Changing a nanobody against the quinol monooxygenase YgiN

The target is the quinol monooxygenase YgiN from Flavobacteriaceae, possibly just one domain of it.

Target sequence: MALVEVRSNKRSEFLNIMQEVALKTKEDHYCEKFEIYQDVENENIFSFFGSWKNPNGFRMHLKSDQFTMVLIALKLLKKNPEIRYFKNQMTMGIHGLKELRNILQAH

Starting nanobody: EVQLVESGGGLVQAGGSLRLFCAASGFTISDYLIAWLRQAPGKRREWVALILSDGEAGYADSVKDRFTISRDNAKNTVSLQMNSLKPEDTAIYFCARMQGRPYSLWGQGTQVTVSS

Predicted complex (target, then binder):
């Protein structure tokens, strides 16, 4: 996951690069998801969420031409990006969150 | 009418050099992200290089340190200097403008053939 703030005069150019990145990344057999989100309160803030079937698939993505495009697009940012890598993470649906809420409220 | 036209392709021996040109008409090339792509026979079109509106450049791994993209704002052109050419660089080379879609405007392409 990456959280970025783009310079306001570079937003269109940033999106043009990242739309190509998304298309190429989704062609990767090991890519399960690659999504681009824009903050509803600040149009210059974006988040990117990608997941790969296994760590080797992600490592191959890091060597790819579309990742080179990501590195180029980062030049358009206002400040350094927040980039987070997750491995073996826990997932829970809304049921899991409601269950946790019930536990927390009992105390 | 907005248009991109490639030129400078040809036949060259392995290890040689070529310079490709991309001329824009109907728009100011420095206002846009411009990319070079190539398509070898029977293969998918692949990205080669791009140049941002501020002049920052990036390259595919297969061409890094051999190819250089540059822009001449006065002539409204982007060029691709190709050095140390290999037979696997044989392809039709296209320049493209990225706007609203990944590649919204294409040139006709210029053939580069590298013989061993």
């Amino acid at each position: 996951m990456a959280l970025v703030e783009v310079r306001s005069n570079k937003r269109s150019e940033f999106l043009n690069i990242m739309q190509e990145v998304a298309l190429k990344t989704k062609e990767d057999h090991y890519c399960e998801k690659f999504e681009i989100y824009q903050d509803v309160e600040n149009e210059n803030i974006f988040s990117f969420f990608g997941s790969w079937k296994n760590p080797n698939g992600f490592r191959m993505h890091l060597k790819s031409d579309q990742f080179t495009m990501v590195l180029i697009a980062l030049k358009l940012l206002k400040k350094n990006p927040e980039i987070r890598y997750f491995k073996n993470q826990m997932t829970m649906g809304i049921h899991g969150l409601k269950e946790l809420r019930n536990i927390l409220q009992a105390h | 009418e907005v248009q991109l036209v490639e030129s400078g392709g040809g036949l060259v021996q392995a290890g040689g050099s070529l310079r490709l040109f991309c001329a824009a008409s109907g728009f100011t090339i420095s206002d846009y992200l411009i990319a070079w792509l190539r398509q070898a026979p029977g293969k998918r079109r692949e990205w080669v290089a791009l140049i941002l509106s501020d002049g920052e450049a990036g390259y595919a791994d297969s061409v890094k340190d051999r190819f250089t993209i540059s822009r001449d704002n006065a002539k409204n052109t982007v060029s691709l200097q190709m050095n140390s050419l290999k037979p696997e660089d044989t392809a039709i080379y296209f320049c493209a403008r990225m706007q609203g879609r990944p590649y919204s405007l294409w040139g006709q392409g210029t053939q580069v053939t590298v013989s061993s």

The site is mostly helical. One stretch of the target, E13 to E27, is largely polar; another, D65 to L76, includes hydrophobic M69, I72 and L76. A loop adds R7 and K10. Numbering is sequential along each chain, not by antibody convention.

Every structure and binding outcome here is computed, and nothing has been measured. Each variant is made from, and compared with, the best design so far, called the incumbent. Changes are always in the binder.

1. In CDR1, L33 packs against the target's E13 and I17. What follows from L to A at position 33? Result: The variant is predicted to bind more tightly and becomes the incumbent. Alanine keeps both contacts. The binder's M98 reaches I17 and its S104 hydrogen-bonds to E20, although L52 leaves E13 and D61 loses a hydrogen bond to D65. A smaller side chain may let the surfaces settle closer.

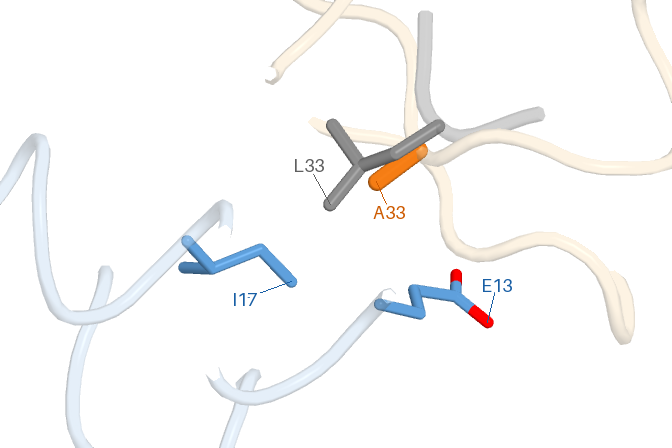
L to A at position 33 beside target E13 and I17, with the old side chain gray, the new one orange and target residues blue. Here and below, any dashes link polar atoms that lie close in one sampled model; the discussion ignores those that don't recur across predictions.

2. In CDR2, L52 rests on the target's I72 and L76. How does L to K at position 52 fare? Result: The change is predicted to be strongly deleterious, and no reliable complex emerges. Burying a charge against these hydrophobic residues is probably costly.

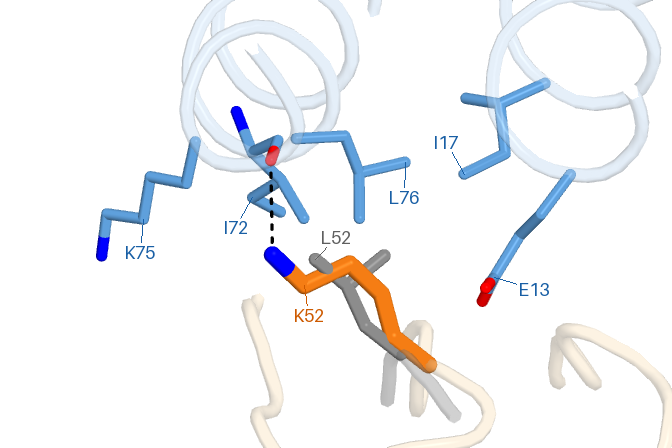
L to K at position 52, near target I72, K75 and L76.

3. S53 in CDR2 hydrogen-bonds to the target's K10 and E13, while G100 in CDR3 bonds to N16, backbone to backbone. What happens with S to H at position 53 and G to Y at position 100? Result: Predicted binding is far weaker, and the placement is uncertain. Either ring could crowd a close polar contact.

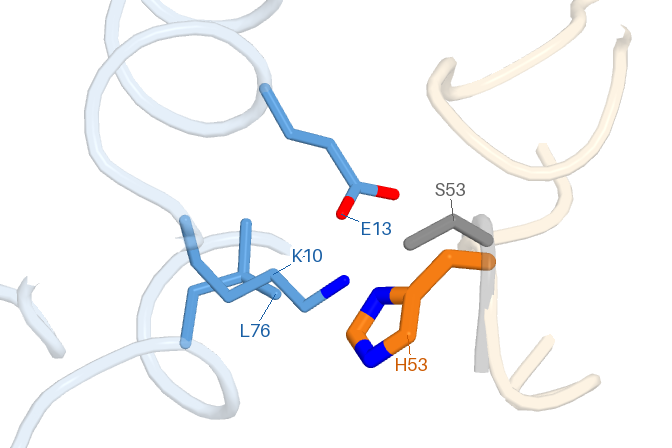
S to H at position 53, with target K10, E13 and L76.

4. L52 covers the target's I72 and L76, and P102 in CDR3 grazes L23. What comes of L to W at position 52 with P to Y at position 102? Result: The pair is predicted to be highly deleterious, leaving no dependable pose. Tryptophan may be too large, or losing proline may loosen CDR3.

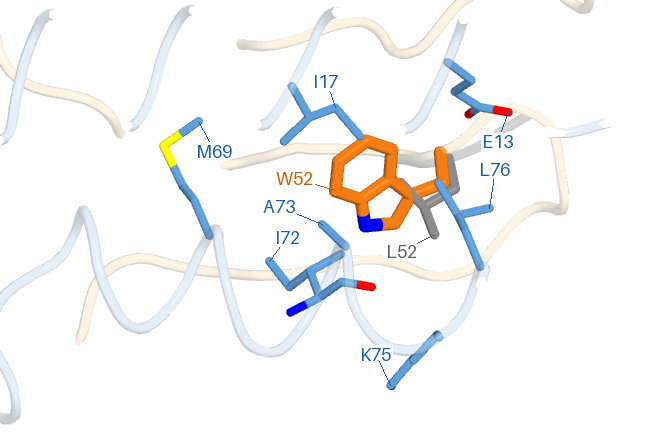
L to W at position 52, laid onto the earlier pose near target I17, I72 and L76.

5. The hydrogen-bond partners of S53, target K10 and E13, carry opposite charges. What does S to D at position 53 do? Result: This variant is predicted to bind much more weakly and has no convincing docking. Aspartate could pair with K10, but repulsion from E13 may outweigh that.

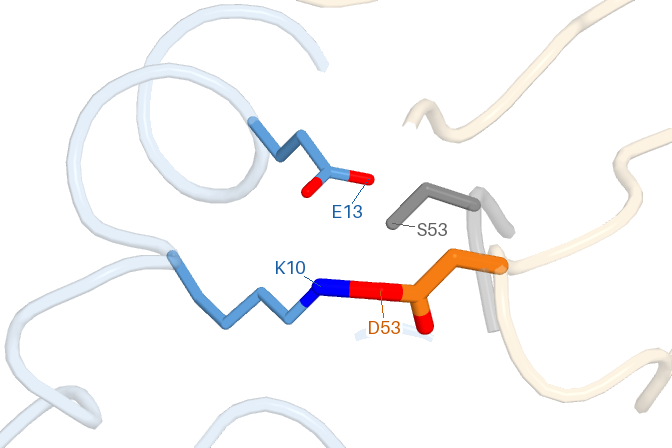
S to D at position 53, beside target K10 and E13.

6. L50 in CDR2 lies against the target's I17 and I72, and S53 bonds to K10 and E13. How do L to W at position 50 and S to R at position 53 perform together? Result: Much weaker binding is predicted, without a trustworthy pose. Both changes add bulk, and either might hold the surfaces apart.

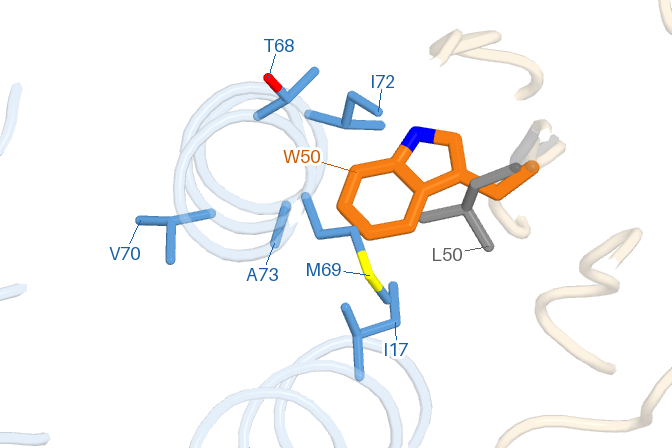
L to W at position 50, laid onto the earlier pose near target I17, M69 and I72.

7. G58 in CDR2 brushes the target's I72, as P102 does L23. What about G to K at position 58 with P to L at position 102? Result: The combination is predicted to be severely deleterious, and its placement is unresolved. Such light contacts explain little; glycine or proline may be needed for loop shape.

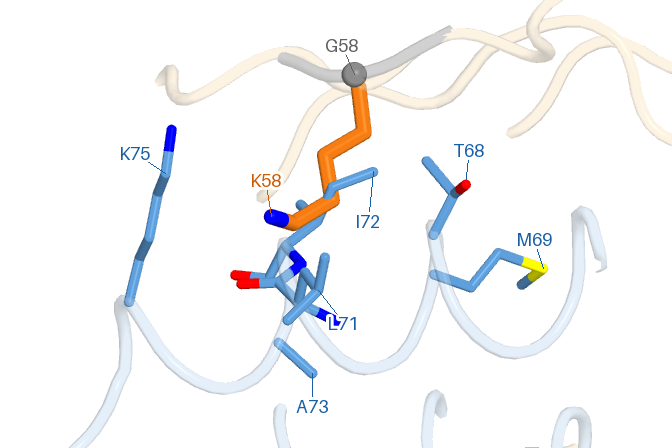
G to K at position 58, laid onto the earlier pose near target T68, I72 and K75.

8. R101 in CDR3 only skims the target's E20 and L23. What is the effect of R to K at position 101? Result: It is predicted to be neutral, so the incumbent stays. Lysine keeps the charge and lightly touches Q19 and L23. The binder's R44 gains a salt bridge to E27 while G100 and S104 lose hydrogen bonds, shifts that may cancel.

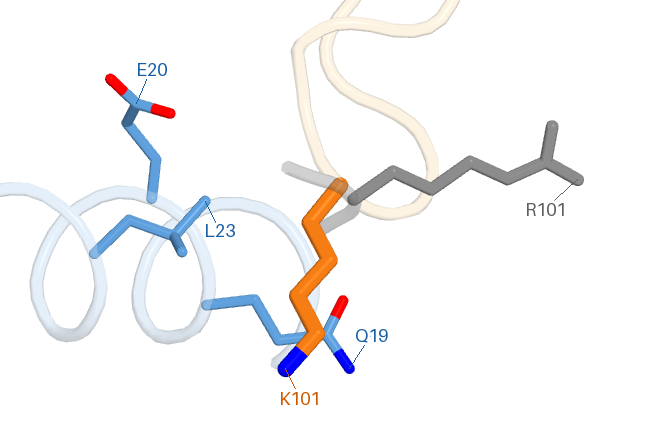
R to K at position 101, with target Q19, E20 and L23.

9. A33 sits on the target's E13 and I17, and L52 on I72 and L76. What follows from A to R at position 33 and L to R at position 52? Result: The variant is predicted to bind far more weakly, with no credible complex. Although E13 offers an opposite charge, long charged side chains probably fit poorly against the nearby hydrophobic surface.

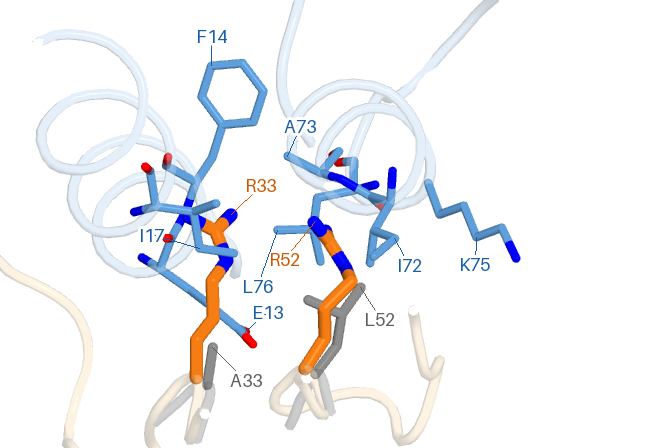
A to R at position 33 and L to R at position 52, laid onto the earlier pose near target E13, I17, I72 and L76.

10. L52 still contacts the target's I72 and L76. How does L to I at position 52 compare? Result: The change is predicted to be beneficial and is carried forward. Isoleucine keeps both partners. The binder gains an A33 backbone hydrogen bond to E13 and salt bridges from R44 to E27 and D54 to K10, while W47 loses I72 and S104 loses E20. Branching nearer the backbone may seat the loop better without sacrificing hydrophobic packing.

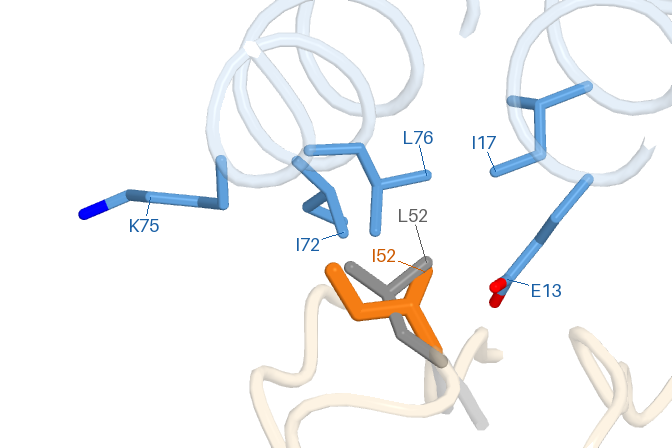
L to I at position 52, near target I17, I72 and L76.

11. Q99 in CDR3 makes only glancing contact with the target's N16. What does Q to S at position 99 bring? Result: Predicted binding is essentially unchanged, and the incumbent remains. Serine touches N16 just as lightly, suggesting that this side chain contributes little.

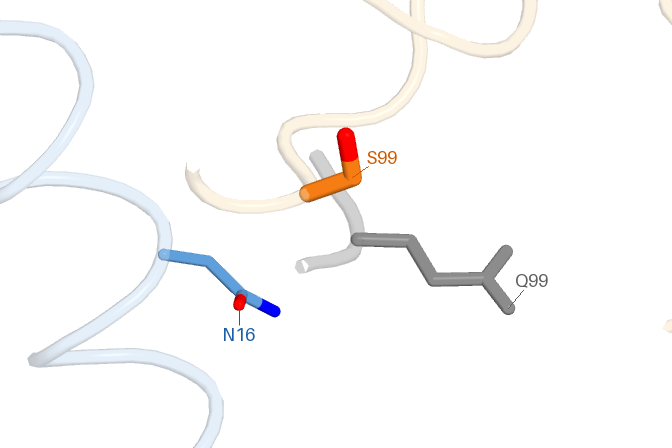
Q to S at position 99, beside target N16.

12. In CDR2, D54 forms salt bridges with the target's R7 and K10, and E56 leans on K75. What happens with D to I at position 54 and E to D at position 56? Result: The variant is predicted to bind more tightly and is the new incumbent. I54 trades the salt bridges for packing on K75 and L76, while D56 stays against K75 and adds a salt bridge to it. Extra hydrophobic contact, a better placed charge, or both could be responsible.

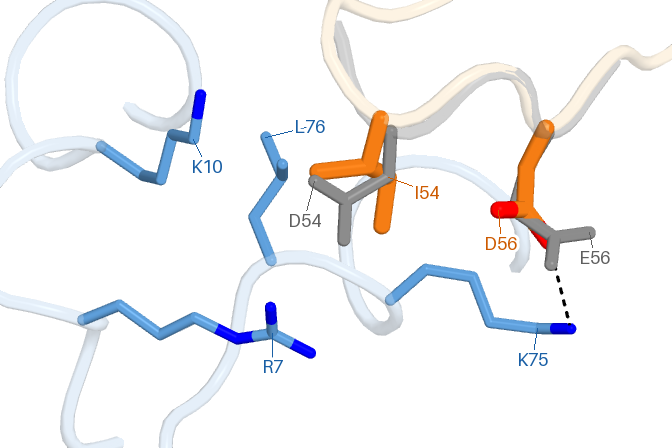
D to I at position 54 and E to D at position 56, with target R7, K10, K75 and L76.

13. A57 in CDR2 just reaches the target's I72, and R101 now packs on Q19. What comes of A to T at position 57 with R to G at position 101? Result: The pair is predicted to be neutral and is not kept. T57 remains marginal, G101 skims N16, Q19 and E20, and P102 settles onto L23. The arginine appears dispensable.

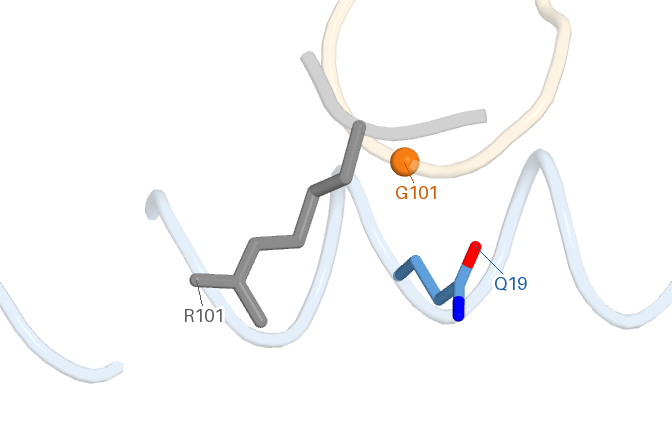
R to G at position 101, beside target Q19.

14. A57 has only its faint contact with target I72. How does A to K at position 57 fare? Result: The incumbent stands, as predicted binding is about the same. Lysine also hardly meets I72, and the binder's M98 picks up M69. This side chain probably points into solvent, where charge is easily accommodated.

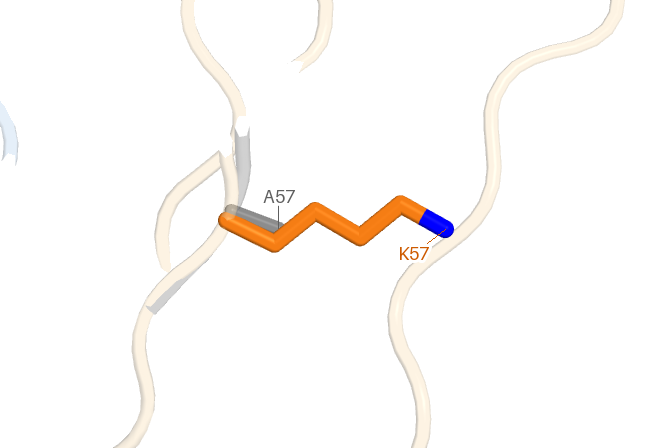
A to K at position 57, with no target residue close enough to be drawn.

15. S53 hydrogen-bonds to the target's K10 and E13, and R101 rests on Q19. What about S to T at position 53 with R to G at position 101? Result: These changes are predicted to be neutral and are left behind. T53 preserves the hydrogen bonds, presumably because it retains a hydroxyl, and packs on E13. G101 bonds to Q19 through its backbone, while A33 loses its bond to E13.

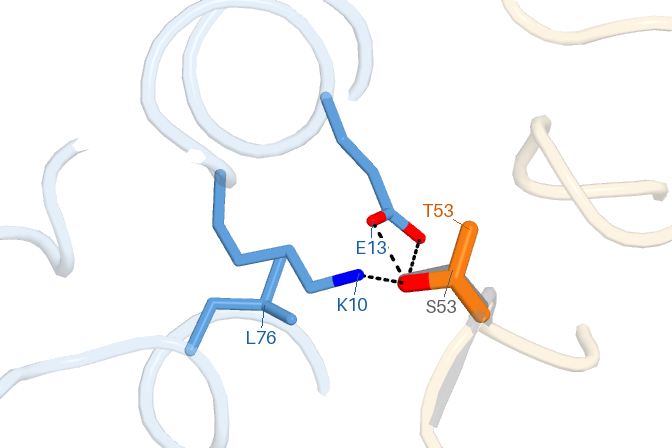
S to T at position 53, with target K10, E13 and L76.

16. A33 packs on the target's E13 and I17, and its backbone bonds to E13. What does A to K at position 33 do? Result: It is predicted to be strongly deleterious, with no well-defined pose. As with leucine, the likely difficulty is limited room, here compounded by charge.

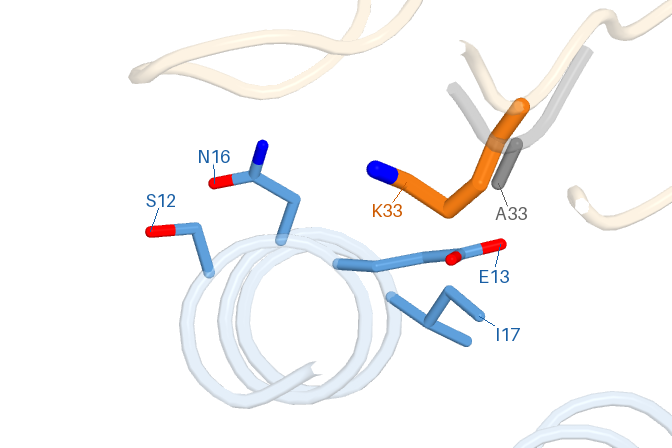
A to K at position 33, near target E13, N16 and I17.

17. S53 links the target's K10 and E13. What follows from S to R at position 53 alone? Result: The variant is predicted to bind far more weakly. Arginine reaches the backbone of N9 and packs on E13, keeping the backbone bond there but losing serine's side-chain bonds. The binder's I54 leaves K75 and L76, and A33 loses its bond to E13, so the added length probably displaces the loops.

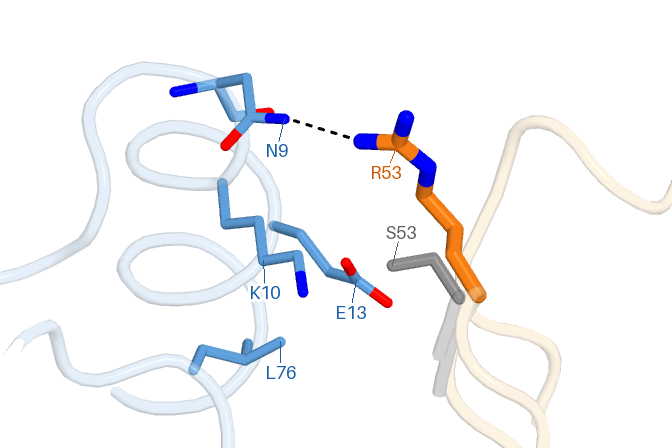
S to R at position 53, with target N9, K10 and E13.

18. S53 uses its hydroxyl to bond with target K10 and E13. How does S to Y at position 53 compare? Result: A large loss in binding is predicted. Tyrosine packs on K10, E13 and L76, but only the backbone bond to E13 survives, and I54 loses L76. Its hydroxyl probably sits too far out to replace serine's.

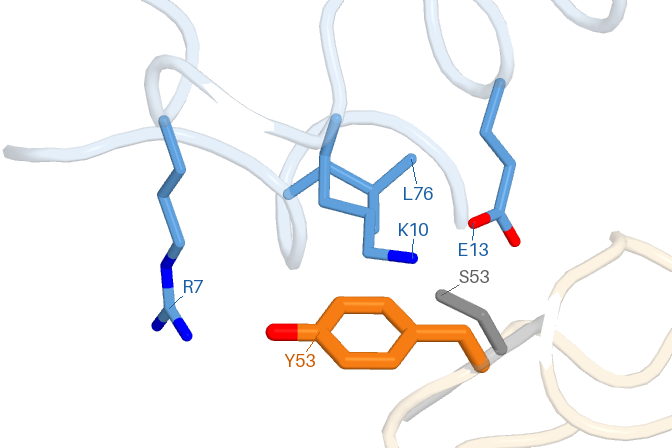
S to Y at position 53, with target K10, E13 and L76.

The best design is variant 12, carrying L to A at position 33, L to I at position 52, D to I at position 54 and E to D at position 56. It is predicted to bind far more tightly than the start, with a confidently modelled interface.

Final sequence: EVQLVESGGGLVQAGGSLRLFCAASGFTISDYAIAWLRQAPGKRREWVALIISIGDAGYADSVKDRFTISRDNAKNTVSLQMNSLKPEDTAIYFCARMQGRPYSLWGQGTQVTVSS

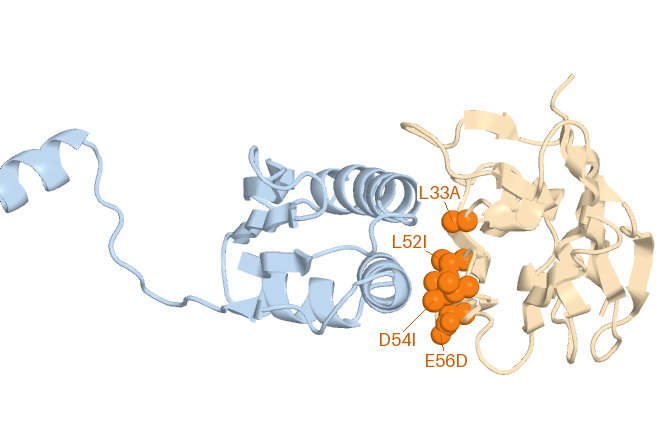
The whole final complex, with the target pale blue, the binder pale orange and side chains that differ from the start as orange spheres.

The predictions favor hydrophobic cover for the target's I72 and L76, supplied by binder W47, L50 and I52. Isoleucine at 54 and aspartate at 56, favored as a pair, extend that cover and engage K75. Position 33 is best kept small against E13 and I17, and position 53 needs serine or threonine to bond with K10 and E13. In CDR3, M98 and G100 make backbone bonds to N16, and M98 and Y103 pack on E20. Positions 57, 99 and 101 tolerate the changes tried.

The predictions disfavor long charged side chains at 33 and 52, and acidic or bulky ones at 53. Tryptophan at 50 or 52 and replacements of G58, G100 or P102 also call for caution, though they appear only in combinations.